# Side-chain swaps in a minibinder against Acidaminobacter 8-oxo-dGTP diphosphatase

The target is 8-oxo-dGTP diphosphatase from Acidaminobacter.

Target sequence: MKVFGTIEPHVNYIYRPGAYGLLTREDKVGIVKSPLGLFLIGGGIESGESEEDCLIREGFEEAGCALSVGDYLETVDEFVIVKGSLEAYHKRISAYRVEIMSCGHAQLESDHQLLWMDKAEAVASMYLRGQAYLIETYL

Starting binder sequence: QFNFSAAGLSFLTKSQMQRILRRFKRRAENNSGAYGDESEAERQAEIEAQVEEMARVLEEMEARDFQ

Modelled complex:
């Protein structure tokens, strides 16, 4: 399994398993803009959720879109210390192909916005290096 | 124009719909009464409308199971 980020020896990393979607439309990559930066659509798995359930929920929350979850692609680990914070995470990133089935539903995370970006721009701009790797490898 | 509510949700299972509905209901309950801002009131109304729509779709799924 590939590992991204630098593991600092004296840092307590909070384990965060999550499911993330690789989304394309007409040669563009679907990327969520948040206050922290650019991310794949997705997020942390909640108690009792499958990875598919997590992606469907995050589609509504982050973009107001109903997602269909396709093929599993790869799981990678990333160790990150959040900018301007003492919080450190061991993110386990499980990636799937996803499709938008519908949009225009209510969006629970109003400070998030689904954008459509060129692949090269997305790869250069992702907040998490593991997500840039996934975009570059599978799209 | 599309009717995004019914057509876009028909591929979800009953269990998935129940999970999503519960999430939206929780959000609607947590924000009820927080209306110091017109944009927050509009968002609250959108969330409540989505809850009603999802509840209607789920009710149809449950009715189908009794046939």
């Amino acid at each position: 399994m590939k590992v991204f980020g630098t593991i600092e020896p004296h840092v307590n990393y909070i384990y965060r398993p999550g499911a993330y979607g690789l989304l394309t439309r007409e040669d563009k990559v679907g990327i969520v803009k948040s206050p922290l930066g650019l991310f794949l659509i997705g997020g942390g798995i909640e108690s009792g959720e499958s990875e598919e359930d997590c992606l469907i929920r995050e589609g509504f929350e982050e973009a107001g879109c109903a997602l269909s979850v396709g093929d599993y692609l790869e799981t990678v680990d990333e160790f990150v210390i959040v900018k301007g914070s003492l919080e450190a995470y061991h993110k386990r990133i499980s990636a799937y192909r996803v499709e938008i089935m519908s949009c225009g539903h209510a969006q629970l995370e109003s400070d998030h916005q689904l954008l459509w970006m060129d692949k090269a721009e997305a790869v250069a701009s992702m907040y998490l290096r593991g997500q840039a790797y996934l975009i570059e490898t599978y799209l | 124009q599309f009717n995004f509510s019914a057509a876009g949700l028909s591929f979800l299972t009953k269990s998935q719909m129940q999970r999503i509905l519960r999430r939206f209901k929780r959000r609607a309950e947590n924000n009820s009464g927080a209306y110091g801002d017109e944009s927050e009131a509009e968002r609250q109304a959108e969330i409540e409308a989505q809850v009603e729509e999802m509840a209607r779709v789920l009710e149809e799924m449950e009715a189908r199971d009794f046939q």

All structures and binding outcomes here are model predictions, and experiments might show something different.

## The N-terminal loop and helix 1

The first mutant combines Phe2→Tyr and Phe11→Leu in the binder's N-terminal loop, and it would seem to leave predicted affinity lower than that of the starting design. Binder Phe2 only grazes target Cys103, whereas Phe11 rests against target Ala66, Leu67, Ser68 and Met101. The mutant cannot be placed reliably on the target. Shrinking the well-packed Phe11 is the likelier cause, although this pair does not separate the swaps. The starting design remains the incumbent, the best design so far and the parent of the next mutant.

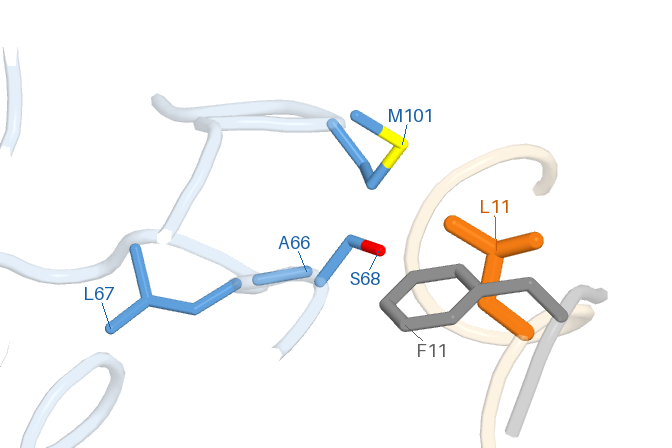
Binder Phe11→Leu, with the old side chain in gray, the new one in orange, and target Ala66, Leu67, Ser68 and Met101 in blue. Only one of the repeated predictions is pictured each time, with dashes for its possible hydrogen bonds; the text counts only contacts that most of the models share.

One would expect the Phe24→Tyr mutant, compared with the incumbent, to bind the target more tightly. Phe24, in binder helix 1, lies against target Phe60, Ala106 and Leu108. Tyrosine preserves that packing and adds hydrogen bonds to the backbone of target Phe60 and Ala106. The site appears to suit an aromatic ring with a polar tip, which can cover nonpolar side chains while pairing with the main chain beside them. Tyr24 is carried forward.

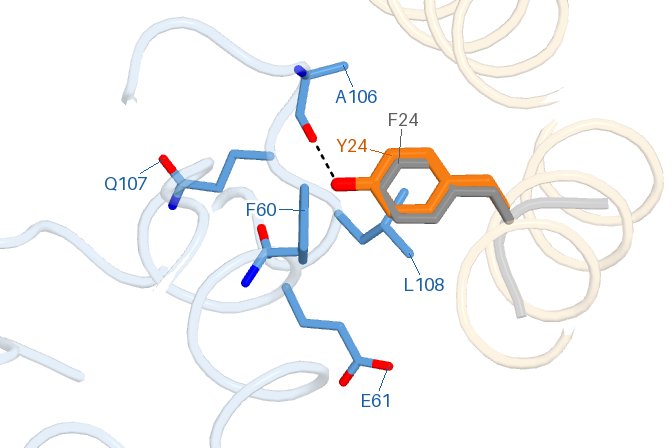
Binder Phe24→Tyr among target Phe60, Glu61, Ala106, Gln107 and Leu108.

The mutant with Phe4→Tyr and Gln16→Arg is set against the incumbent, and its predicted binding is found to be far inferior. Phe4 in the binder loop just brushes target Gly104, while Gln16 in helix 1 hydrogen-bonds to target Asp53 and leans on Ile56. No dependable pose emerges for the mutant. Arginine might look like a good partner for an aspartate, but it may be too long to reproduce glutamine's fit. A contribution from Tyr4 cannot be excluded.

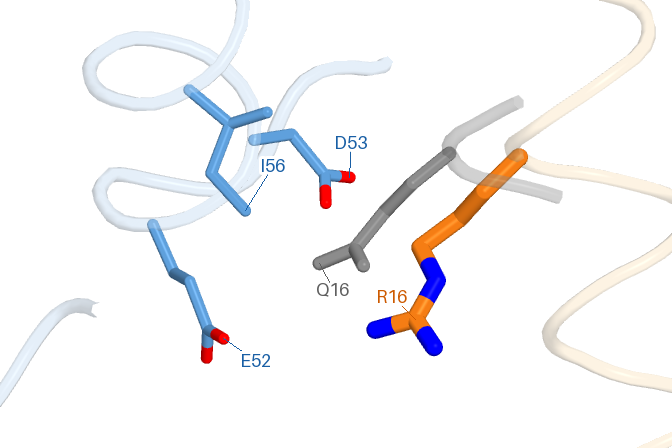
Binder Gln16→Arg, with the mutant laid onto the earlier design's pose, beside target Glu52, Asp53 and Ile56.

It would seem that Phe4→Met together with Tyr24→Arg leaves predicted affinity far lower. Binder Met4 packs against target Ala106. Arg24 forms a salt bridge with target Glu109 and both touches Leu108 and bonds to its backbone, but it gives up tyrosine's contacts with Phe60 and Ala106. The whole pose shifts, taking binder Phe11 away from target Leu67, Ser68 and Met101 and onto Phe60 and His105. The new contacts apparently do not repay the loss of the original seating, though neither swap is isolated.

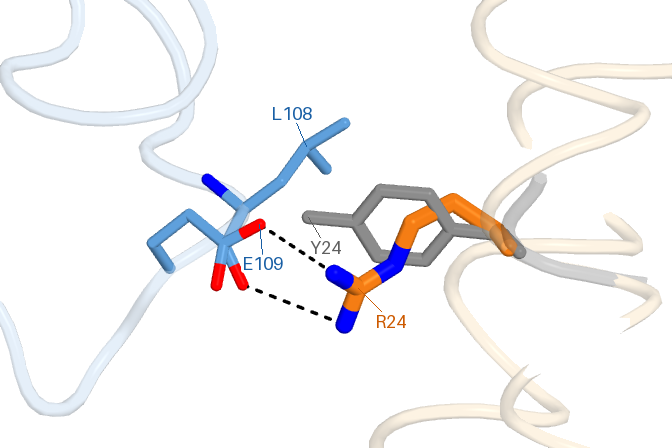
Binder Tyr24→Arg, with the old binder laid onto the new pose, near target Leu108 and Glu109.

One would expect the Gly8→Ala mutant to bind more weakly than the incumbent. Gly8 in the binder loop skims target Ala66, Met101 and Ser102, and alanine retains only the light touch on Ser102. Such faint contacts explain little. Glycine allows close approaches and backbone angles that other residues disfavor, and the loop may need that freedom.

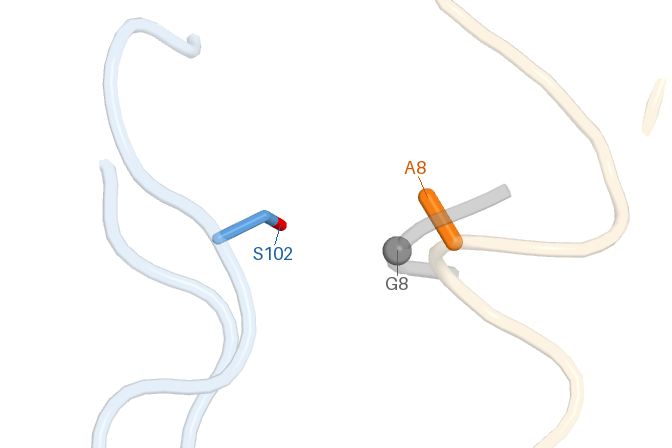
Binder Gly8→Ala next to target Ser102.

Phe11→Leu alone is set against the incumbent, and its computed binding is found to be inferior. Where the binder's phenylalanine spans target Ala66, Leu67, Ser68 and Met101, leucine reaches only Met101. Hydrophobicity alone therefore seems insufficient, and this patch of strands probably calls for a broad, flat ring.

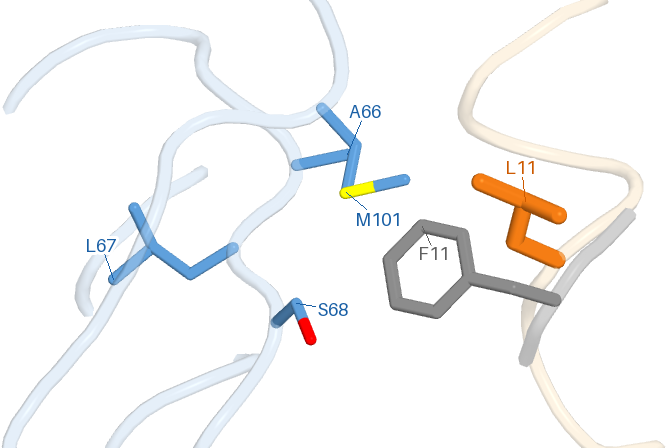
Binder Phe11→Leu against target Ala66, Leu67, Ser68 and Met101.

## Polar and aromatic contacts on the two helices

It would seem that Gln16→Gly leaves modelled affinity far lower. The swap deletes the binder side chain that bonds to target Asp53 and covers Ile56, and the mutant has no trustworthy bound position. Glycine also tends to destabilize helices, so the loss may reflect a loosened helix 1 as well as the missing contacts.

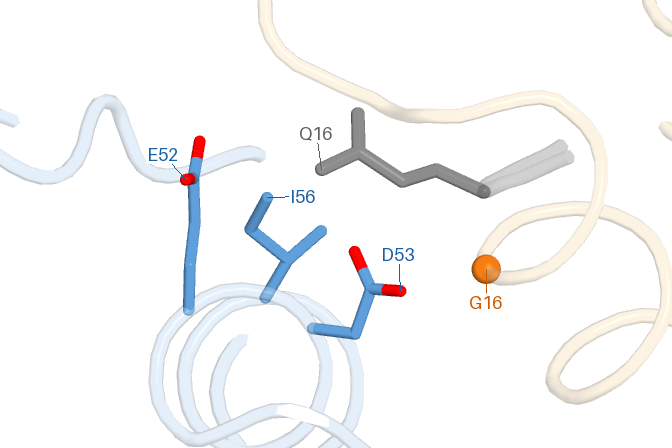
Binder Gln16→Gly beside target Glu52, Asp53 and Ile56.

One would expect the Arg43→Gln mutant to bind about as tightly as the incumbent. Arg43, in binder helix 2, hydrogen-bonds to the backbone of target Gln107 and lies against Ser110. Glutamine merely grazes target Gln107, Leu108 and Ser110, while elsewhere binder Gln16 gains a hydrogen bond to target Glu52. Either arginine's contacts with this target loop are worth little or the new bond offsets them. The incumbent is unchanged.

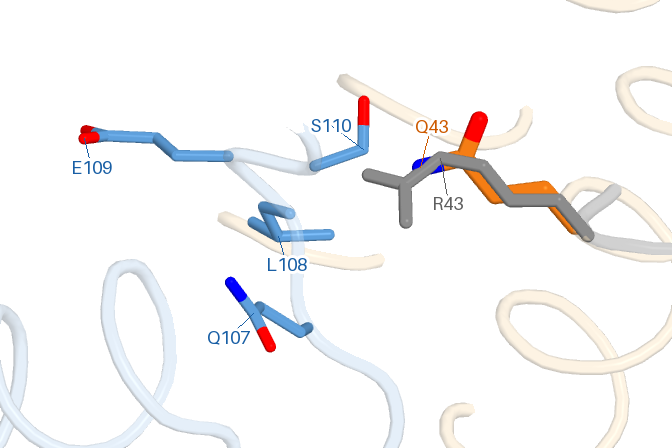
Binder Arg43→Gln near target Gln107, Leu108, Glu109 and Ser110.

When the Tyr24→Leu mutant is set against the incumbent, its predicted binding is far inferior. Leucine has neither the ring that meets target Phe60, Ala106 and Leu108 nor the hydroxyl that bonds to the target backbone, and the binder's placement becomes uncertain. A smaller aliphatic side chain apparently cannot fill this site.

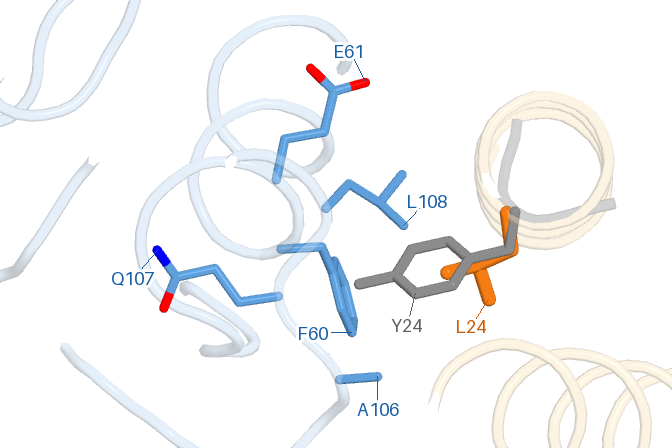
Binder Tyr24→Leu, with the mutant laid onto the earlier design's pose, among target Phe60, Ala106, Leu108 and their neighbors.

## The loop and helices around target Phe60

It would seem that Leu9→Lys leaves predicted affinity lower. Leu9 in the binder loop sits against target Phe60 and His105, whereas lysine finds no lasting partner. Binder Phe2 picks up a contact with target His105, but binder Phe11 loses target Leu67 and Ser68, and binder Arg23 stops packing against target Glu61. A charged residue probably prefers solvent to this aromatic surface and unsettles the surrounding loop.

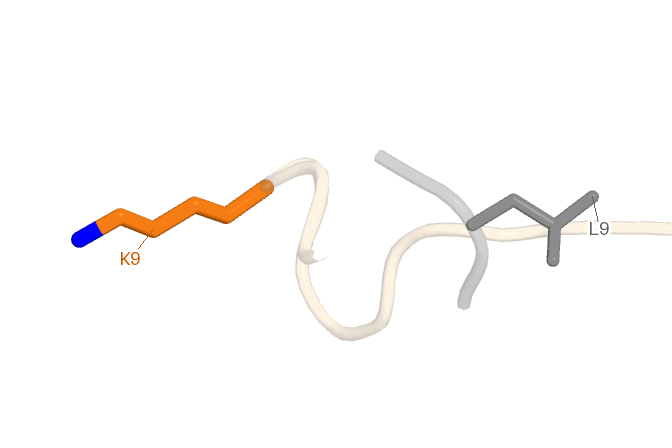
Binder Leu9→Lys, with the old binder laid onto the new pose and no target residue close enough to draw.

One would expect the mutant with Arg23→His and Tyr24→Thr to bind far more weakly than the incumbent. Arg23 in binder helix 1 forms salt bridges with target Glu46 and Glu61 and lies along the like-charged target Arg57. Its neighbor Tyr24 covers target Phe60, Ala106 and Leu108. The mutant yields no credible pose. Short, branched threonine is unlikely to match tyrosine's reach, but this mutant alone cannot apportion the loss.

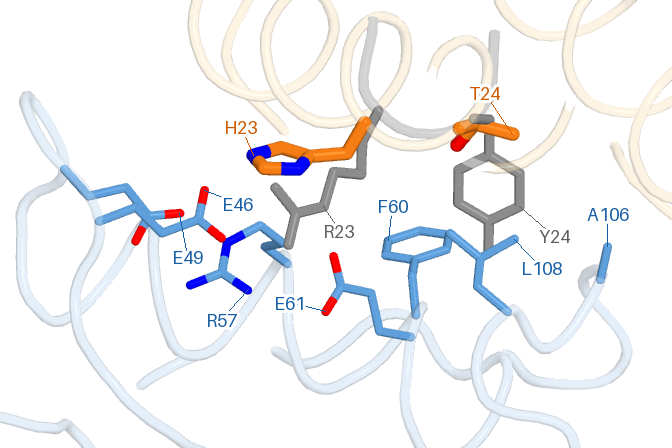
Binder Arg23→His and Tyr24→Thr with target residues including Glu46, Arg57, Phe60, Glu61, Ala106 and Leu108.

The Ser5→Asp mutant is set against the incumbent, and its predicted binding is found to be superior. Neither residue at this binder loop position touches the target consistently, so the contacts do not explain the gain. An effect on the loop's preferred shape is possible but speculative. Asp5 joins Tyr24 in the incumbent.

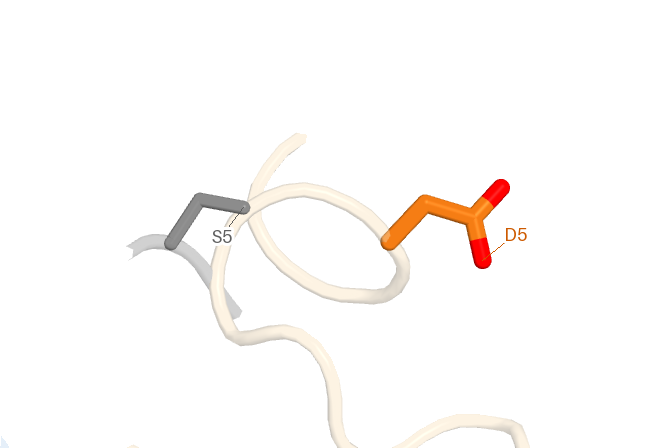
Binder Ser5→Asp, with the old binder laid onto the new pose and no target residue near enough to show.

It would seem that Ile47→Tyr leaves computed affinity lower. Ile47 in binder helix 2 rests on target Leu108, and tyrosine extends that contact to Ala106. At the same time, target Phe60 loses its backbone hydrogen bond to binder Tyr24 and its packing with binder Met54. The larger ring may crowd an already occupied region, gaining surface at its neighbors' expense.

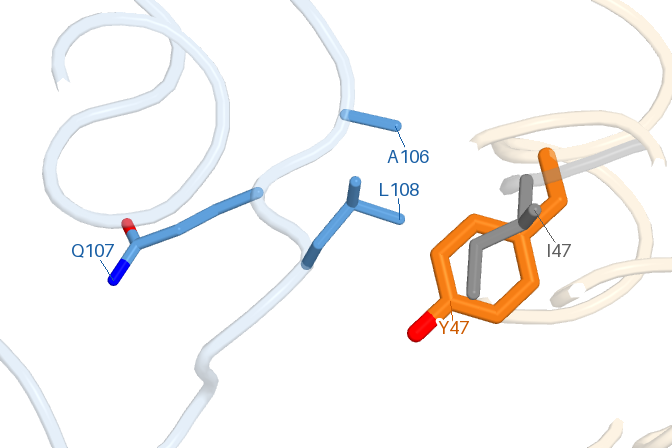
Binder Ile47→Tyr beside target Ala106, Gln107 and Leu108.

## The acidic patch and the interface edges

One would expect the mutant with binder swaps Arg19→Phe and Glu46→Asp to bind more weakly than the incumbent. Arg19 in helix 1 hydrogen-bonds to the backbone of target Gly48 and lies against Glu49. Phenylalanine packs against target Glu49 and Arg57 without that bond, and binder Gln16 loses contact with target Ile56. Binder residue 46, in helix 2, only brushes target Ala106 in either form. Removing a positive charge from an acidic neighborhood is a plausible cause, although the swaps are not tested separately.

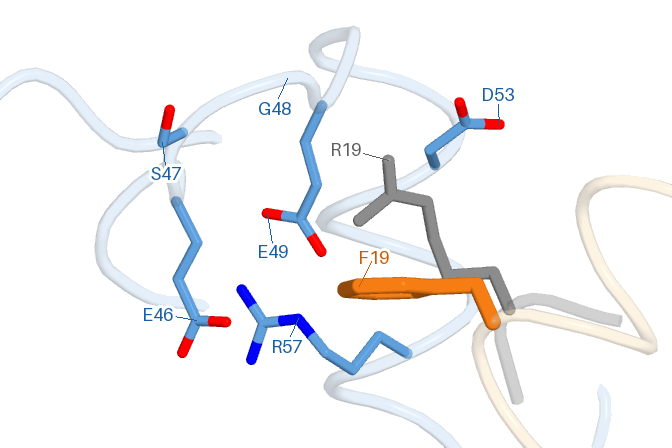
Binder Arg19→Phe near target Glu46, Ser47, Gly48, Glu49, Asp53 and Arg57.

The mutant with Arg23→Tyr and Tyr24→Met is set against the incumbent, and its modelled binding is found to be far inferior. The binder loses both the charge that pairs with target Glu46 and Glu61 and the hydroxyl-bearing ring that engages Phe60 and Ala106. No reliable complex is obtained. The individual effects are unresolved, but a tyrosine at position 23 does not appear to stand in for one at 24.

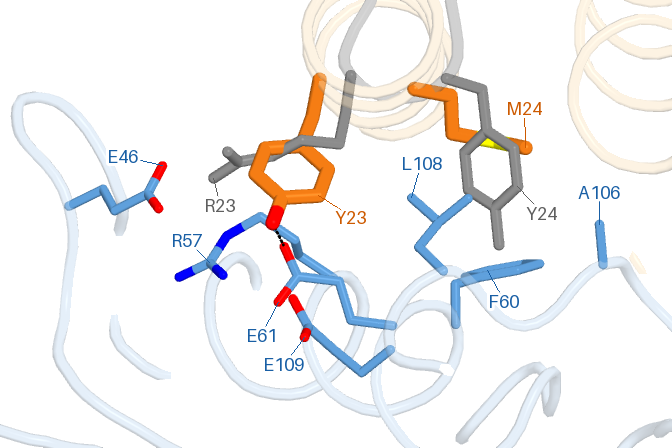
Binder Arg23→Tyr and Tyr24→Met with target residues including Glu46, Arg57, Phe60, Glu61, Ala106 and Leu108.

It would seem that Arg19→Lys together with Arg43→Gln leaves predicted affinity higher. Binder Lys19 trades arginine's contacts with target Gly48 and Glu49 for a salt bridge with Asp53. Binder Gln43 again gives up the bond to target Gln107 and only skims that loop, and binder Tyr24 loses its bond to the backbone of target Phe60. Because Arg43→Gln alone makes little difference in an earlier incumbent, the lysine salt bridge is the likelier source of the gain, though the swaps may act together. Both are carried forward.

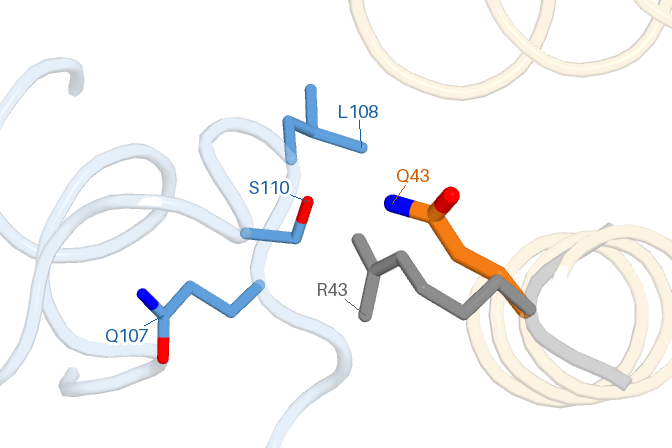
Binder Arg43→Gln beside target Gln107, Leu108 and Ser110.

One would expect the Arg23→His mutant to bind about as tightly as the incumbent. Histidine gives up the salt bridges with target Glu46 and Glu61, but it hydrogen-bonds to Glu61 and packs against both Glu61 and Arg57. Binder Lys19 also gains packing against target Asp53. These contacts, with relief from the like charge of target Arg57, may balance the lost ion pairs. The incumbent keeps Arg23.

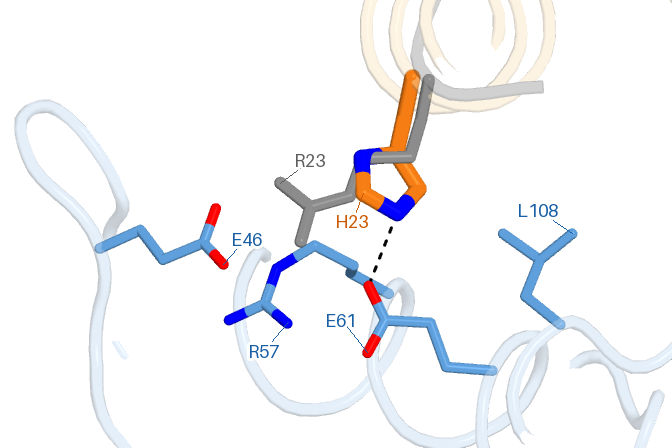
Binder Arg23→His among target Glu46, Arg57, Glu61 and Leu108.

With binder swaps Gly8→Ile and Glu46→Gln, predicted binding is found to be far inferior to the incumbent's. In this incumbent the Gly8 backbone hydrogen-bonds to target Ser102, while binder Glu46 scarcely meets target Ala106. The mutant cannot be positioned with confidence. A bulky, branched residue probably hinders the loop's close approach, consistent with the alanine result, although Gln46 may contribute.

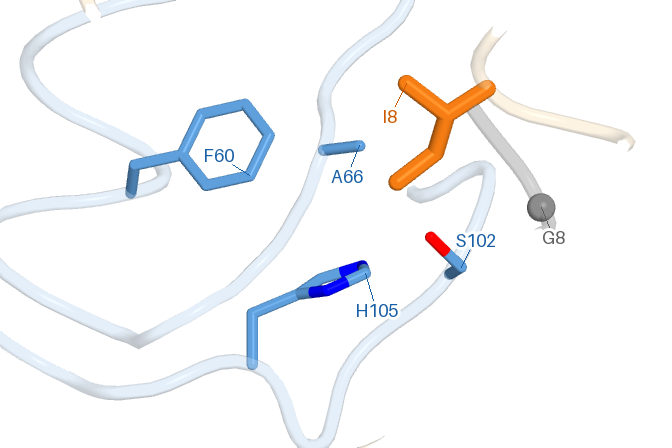
Binder Gly8→Ile near target Phe60, Ala66, Ser102 and His105.

## The interface as a whole

The best design overall carries Ser5→Asp, Arg19→Lys, Phe24→Tyr and Arg43→Gln. It is predicted to bind far better than the starting design, and its interface is modelled with confidence.

Final binder sequence: QFNFDAAGLSFLTKSQMQKILRRYKRRAENNSGAYGDESEAEQQAEIEAQVEEMARVLEEMEARDFQ

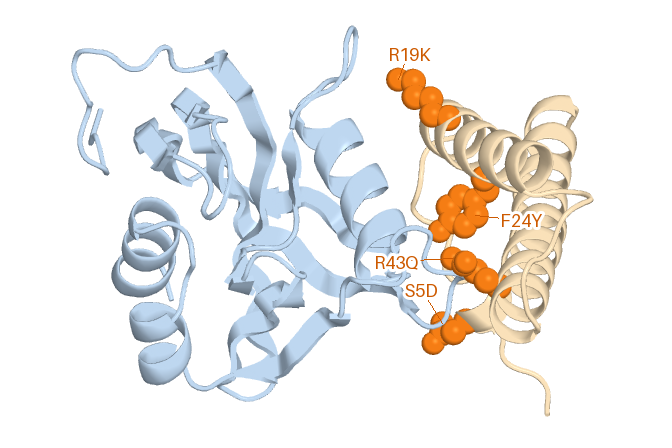
The whole final complex, with the target in pale blue, the binder in pale orange and the side chains that differ from the start as orange spheres.

The predictions favor a nonpolar core around target Phe60, with tyrosine at binder position 24 covering target Phe60, Ala106 and Leu108 and bonding to the Ala106 backbone. In the binder loop they favor glycine at 8, a nonpolar leucine at 9 and a broad aromatic ring at 11. Aspartate at 5 is also preferred, for reasons the contacts do not reveal. Binder Leu12, Ile20 and Met54 complete the packing around target Phe60, and binder Arg27 and Gln50 bond to the target's loop backbone, but none of these is varied.

Toward the target's acidic helix, the predictions favor glutamine at binder position 16 and, probably, lysine at 19, both reaching target Asp53. Binder position 23 accepts arginine or histidine, and 43 accepts arginine or glutamine. The changes they disfavor are replacing Tyr24, stripping the side chain from Gln16, shrinking Phe11, putting a charge such as lysine's at position 9, and adding bulk at 8 or 47.